Mutational analysis of a minibinder designed against GreA

The target was the bacterial transcription elongation factor GreA, with the sequence MENQKQYPMTQEGFEKLEQELEELKTVKRPEVVEKIKVARSFGDLSENSEYDAAKDEQGFIEQDIQRIEHMIRNALIIEDSGDNNVVQIGKTVTFIEIPDGEEEVYQIVGSAEADAFNGKISNESPIAKSLIGKHLDDEVRVPLPNGAEIKVKITNIQSQ

The starting design was a helical minibinder of 68 residues, with the sequence PSPEERAEIERQAKQLRRIIIRMMAGPRPGSGLTEEDREFYRRMKEEDPEDPELRQLLEAASRLLRRQ

The site lay on the strands and loops of the target's C-terminal region. It comprised a hydrophobic patch (F95, Y106, I121, P126, I127, V142, L144, I150 and V152), an acidic edge (E97, D100, E102 and E104) and a loop containing P145 and N146. The binder's first helix ran from the acidic edge across the patch, while its third helix lay against target residues L144 to A148. All structures and effects on binding were computed, and none was measured. Each variant was made from, and compared with, the best design so far, termed the baseline.

The first variant changed R to V at position 17, R to Y at position 22 and M to L at position 24. Predicted affinity was far lower, and the complex could not be modelled reliably. In the baseline, R17 formed a salt bridge with target E97, R22 grazed E104 and Y106, and M24 rested on P126, V142 and L144. Removing positive charge beside the acidic edge may have been costly, but the three effects could not be separated.

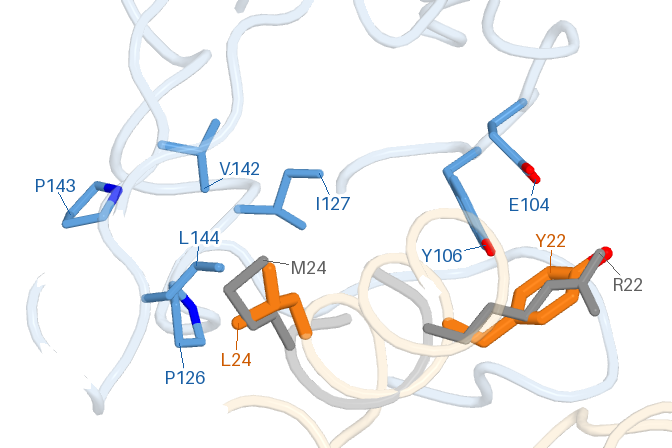
M to L at position 24 and R to Y at position 22 near target E104, Y106, P126, V142 and L144, with old side chains gray, new ones orange and target residues blue. Each close-up shows one of several predicted models, with close polar atoms joined by dashes; some don't hold up in repeat predictions, and the text doesn't count them.

Changing A to S at position 25 and A to E at position 60 gave a far lower predicted affinity, again without a dependable binding mode. The binder's A25 had sat against target Y106 and I121, and its A60 against L144. Each mutation brought a polar group to a hydrophobic contact, where shedding water would probably be poorly compensated.

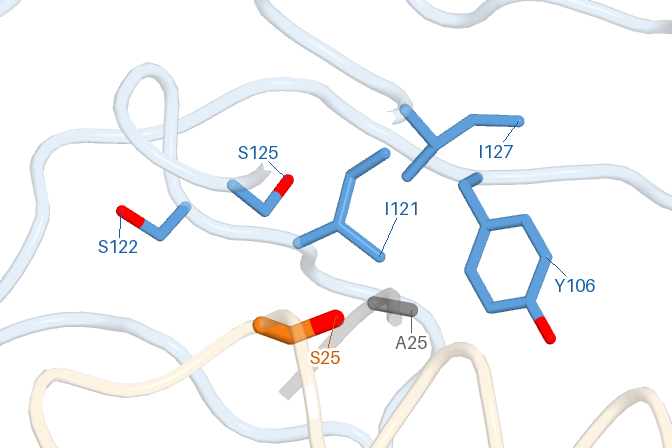
A to S at position 25, with target Y106, I121 and I127.

The next variant carried G to L at position 32 and L to F at position 57, and its predicted affinity was higher. Glycine in the binder's loop had only brushed target A116 and F117, whereas leucine lay against Y106 and A116. On the third helix, F57 reached target L144, where L57 had made no consistent contact. The added nonpolar burial plausibly outweighed a lost salt bridge between binder R18 and target E104. Both mutations entered the baseline.

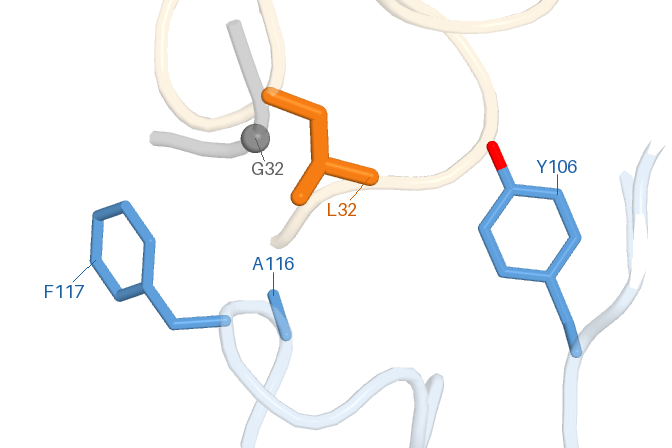
G to L at position 32, with target Y106, A116 and F117.

Made alone, A to E at position 60 lowered predicted affinity. The glutamate still touched target L144 and added a hydrogen bond to N146, and the bridge from binder R18 to target E104 returned. However, binder Q56 lost its hold on target N146 and A148, and F57 came away from L144. The larger, charged side chain appeared to disturb the seating of the third helix.

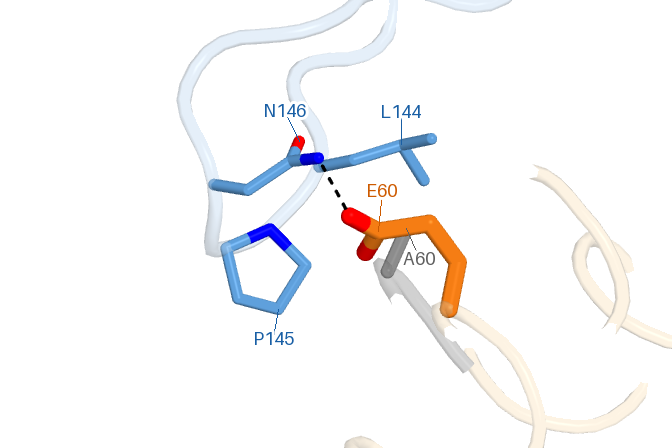
A to E at position 60, with target L144, P145 and N146.

Predicted affinity rose with R to K at position 17. Like arginine, lysine lay along target E97 and I150 and formed a salt bridge with E97, its aliphatic stem and charged tip suiting this boundary between hydrophobic and acidic surface. The neighbouring R18 regained its bridge to target E104, but such similar contacts did not clearly explain the gain. K17 was carried forward.

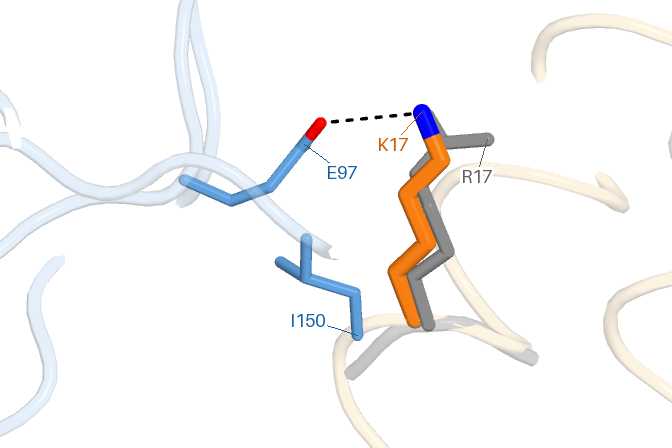
R to K at position 17, with target E97 and I150.

A variant combining K to Y at position 14, K to I at position 17 and Q to T at position 56 had lower predicted affinity. Y14 lay against target E97, P99 and D100, and I17 against E97 and I150, but the lysines' salt bridges to D100 and E97 were gone. T56 kept the backbone hydrogen bond to target N146 while losing A148, and binder F57 replaced I20 against target I150. Lost charge pairing was a plausible cause, although no mutation was isolated.

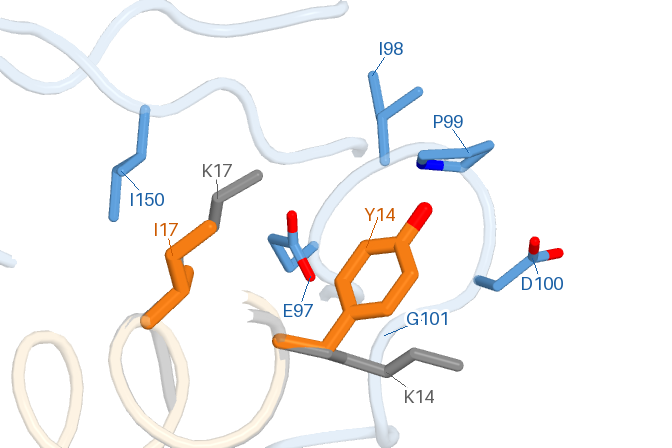
K to Y at position 14 and K to I at position 17, with target E97, P99, D100 and I150.

With R to E at position 63, predicted affinity was essentially unchanged. The arginine had donated a hydrogen bond to the backbone of target P145 and rested on P145 and N146, while glutamate kept only the packing against P145. That hydrogen bond evidently contributed little, and the baseline was retained.

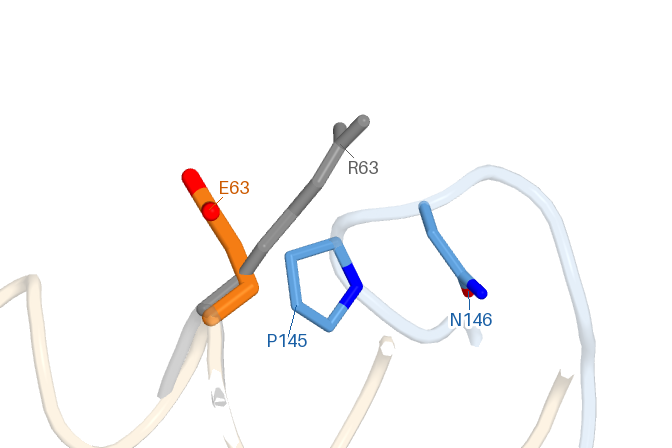
R to E at position 63, with target P145 and N146.

Introducing I to R at position 21, L to F at position 32 and R to L at position 67 lowered predicted affinity sharply. I21 had nestled against target F95 and I150. Arginine left F95 and formed salt bridges with E97 and E104, while binder R18 lost its own bridge to E104. F32 spread over target Y106, A116 and I121, and L67 gave up a marginal contact with P145. A charge in the hydrophobic centre was a likely liability despite its new partners, though the other mutations may have contributed.

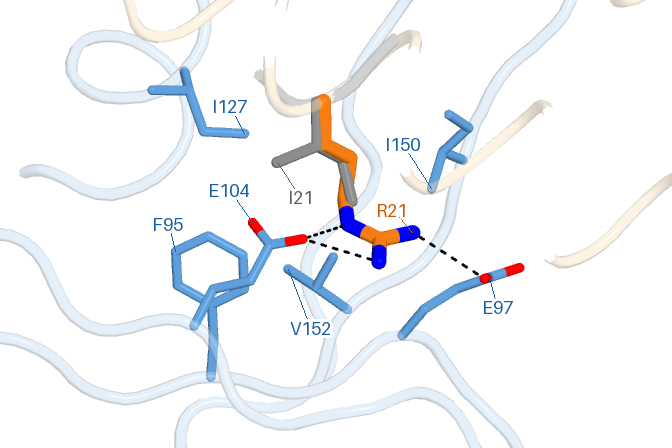
I to R at position 21, with target F95, E97, E104 and I150.

Pairing Q to E at position 56 with R to E at position 63 left predicted affinity about the same, and neither was kept. E56 preserved glutamine's backbone hydrogen bond to target N146 and its contact with A148, as might be expected of a side chain of similar shape. E63 again touched only target P145.

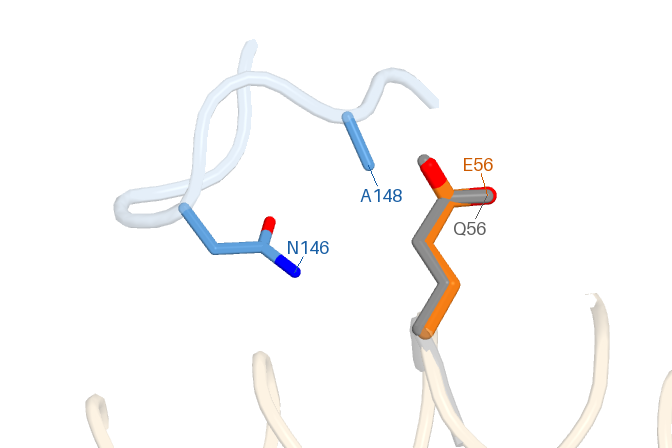
Q to E at position 56, with target N146 and A148.

The combination of E to D at position 59 and R to E at position 63 made no appreciable difference to predicted affinity. The shorter aspartate scarcely reached target N146, against which E59 had rested, and E63 behaved as before. These contacts with the target's loop seemed dispensable, and the baseline stood.

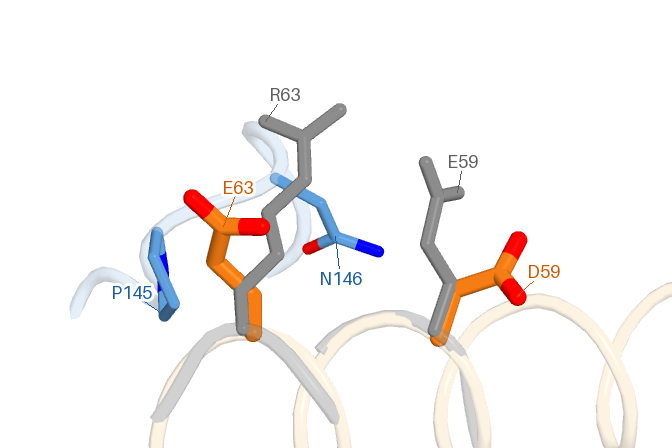
R to E at position 63 and E to D at position 59, with target P145 and N146.

Another variant changed A to L at position 25, F to M at position 57 and R to A at position 67. Its predicted affinity was much lower. L25 extended beyond target Y106 to I121 and I127, M57 still met L144, and A67 made no lasting contact. Although binder L32 gained target F117, I20 lost L144, and M24 lost the main-chain hydrogen bond it made with target I127 in the baseline. The bulkier residue at position 25 may have wedged the first helix away, but it was not tested alone.

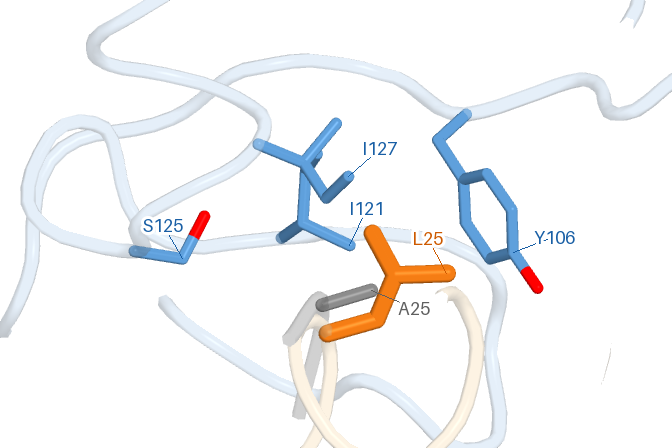
A to L at position 25, with target Y106, I121 and I127.

Predicted affinity fell steeply with R to H at position 18 and M to Q at position 24. Histidine offered a hydrogen bond to target E104 in place of salt bridges to E102 and E104. Glutamine kept the contact with target P126 and the main-chain bond to I127 but lost V142 and L144, placing a polar amide at a hydrophobic site. Either mutation could have been responsible.

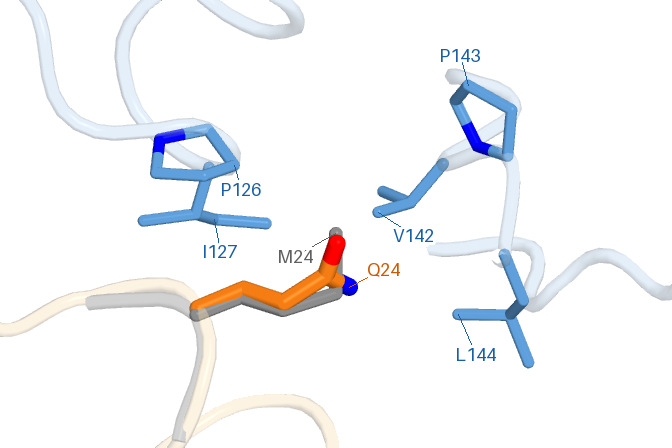
M to Q at position 24, with target P126, I127, V142 and L144.

On its own, R to L at position 18 left predicted affinity roughly level and was not adopted. Leucine rested against target E104, and the salt bridges to E102 and E104 disappeared. These bridges therefore seemed to add little, perhaps because water competes for them. By inference, Q24 was the likelier cause of the preceding loss.

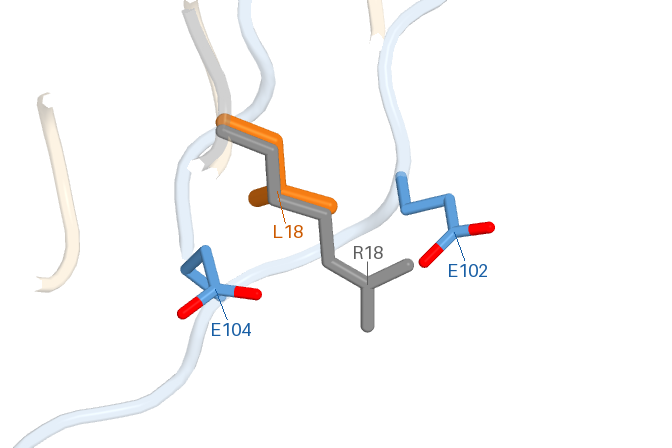
R to L at position 18, with target E102 and E104.

A variant with Q to R at position 15, I to L at position 21 and M to L at position 24 showed higher predicted affinity. Position 15 made no persistent contact before or after. L21 exchanged target F95 for V152 while keeping I150, and L24 retained P126 and the main-chain bond to I127 but lost V142 and L144. Since Q24 had lost the same contacts, nonpolar character may have mattered more than reach. The gain could not be assigned to one mutation, and all three joined the baseline. L24 had also appeared in the first variant, so it was unlikely to explain that loss by itself.

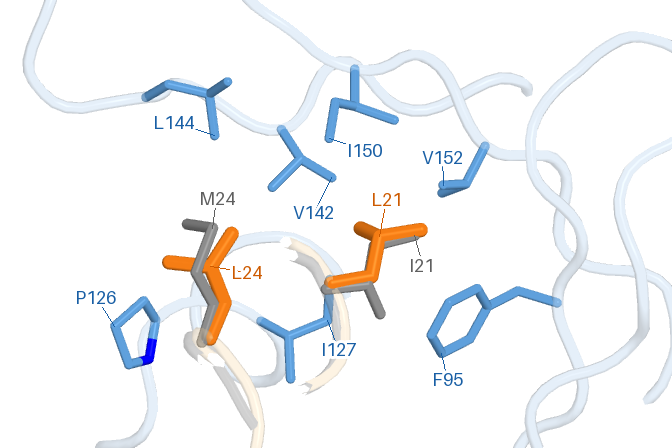
M to L at position 24 and I to L at position 21, with target F95, P126, I127, I150 and V152.

The reversion of L to G at position 32 gave lower predicted affinity. Leucine's contacts with target Y106 and A116 vanished, and glycine supplied nothing in their place. This isolated a contribution from L32, probably through covering nonpolar surface at the margin of the site.

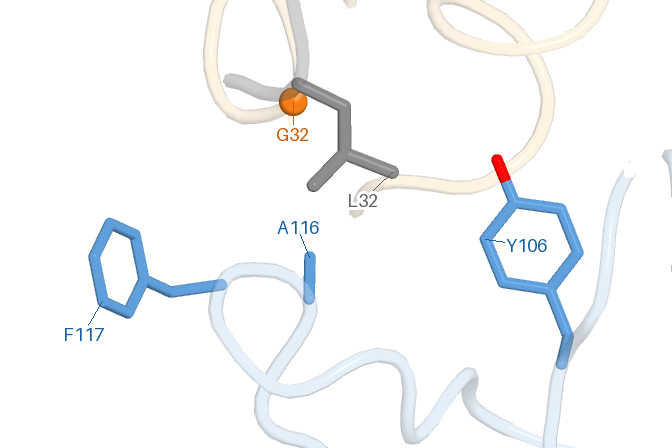
L to G at position 32, with target Y106, A116 and F117.

Changing K to W at position 14, R to Y at position 18 and P to V at position 27 produced a large drop in predicted affinity. The binder shifted on the target. W14 met target G101 instead of pairing with D100, Y18 only skimmed E104, and the faint contact of position 27 moved from target A116 to target R67 and S122. Binder K17, L21 and Q56 lost target I150, V152 and A148, respectively. Because leucine had been tolerated at position 18, aromatic bulk, the loss of K14 or an altered loop seemed likelier causes than the missing R18 bridges alone.

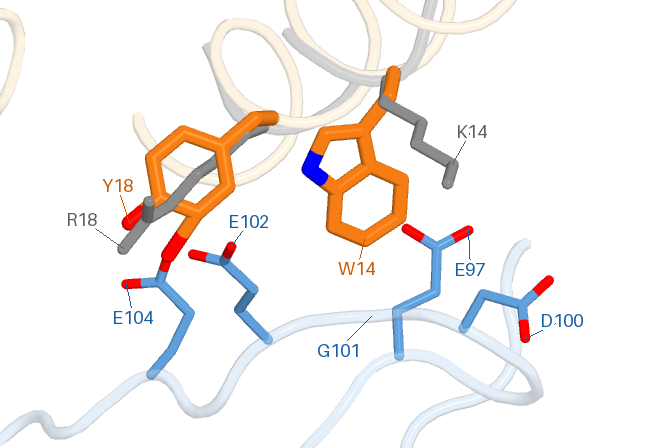
R to Y at position 18 and K to W at position 14, with the old binder laid onto the new pose beside target D100, G101, E102 and E104.

With L to F at position 21, F to Y at position 57 and E to A at position 59, predicted affinity was far lower, and no credible arrangement of the complex emerged. In the baseline, L21 fitted against target I150 and V152, F57 lay on L144, and E59 hydrogen-bonded to N146. A ring at position 21 may have crowded the interface, or the new hydroxyl may have suited L144 poorly, but neither explanation could be checked.

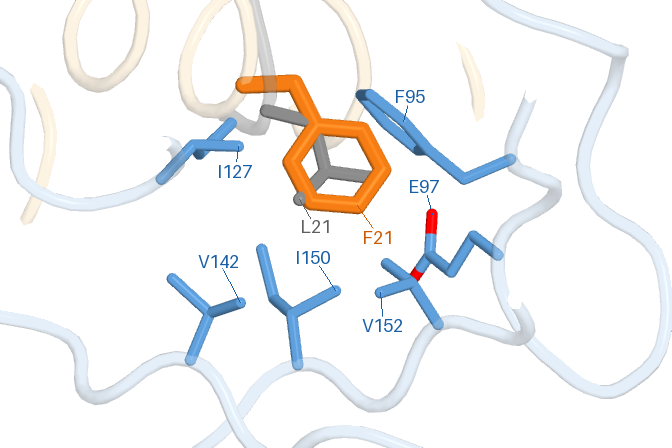
L to F at position 21, with target F95, I150 and V152.

The best design overall carried R15, K17, L21, L24, L32 and F57. Its interface was modelled with confidence, and its predicted affinity was far higher than that of the starting design. Its sequence was PSPEERAEIERQAKRLKRIILRMLAGPRPGSLLTEEDREFYRRMKEEDPEDPELRQFLEAASRLLRRQ

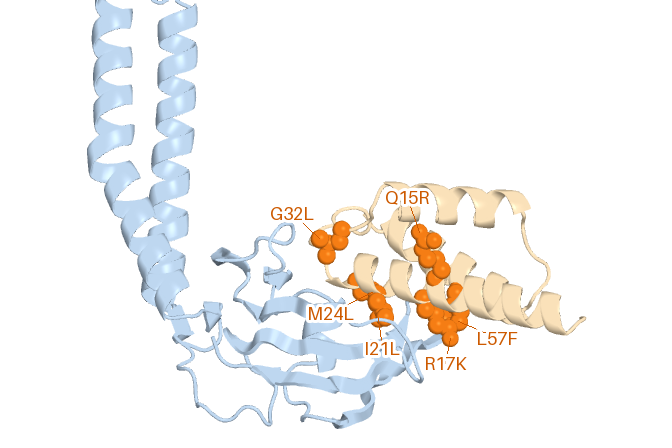
The final complex, with the target pale blue, the binder pale orange and side chains that differ from the start as orange spheres.

Taken together, the predictions favored a closely fitted nonpolar centre. Binder I20 and L21 covered target L144, I150 and V152, while L24 lay on P126 with its main chain bonded to I127. Leucine at position 32 extended the interface over target Y106 and A116, and phenylalanine at position 57, never tested alone, added cover for L144. Alanine suited the close approaches at positions 25 and 60. At the acidic edge, the predictions favored lysine over arginine at position 17, opposite target E97, and more tentatively retained K14 opposite D100. Positions 18, 56, 59 and 63 accepted some substitutions with little effect.

The predictions argued against glutamate at position 60 and glycine at position 32. On the weaker evidence of combined mutations, they also disfavored charged or aromatic residues at position 21, a polar residue at position 24, larger or polar residues at position 25, and uncharged replacements at positions 14 and 17.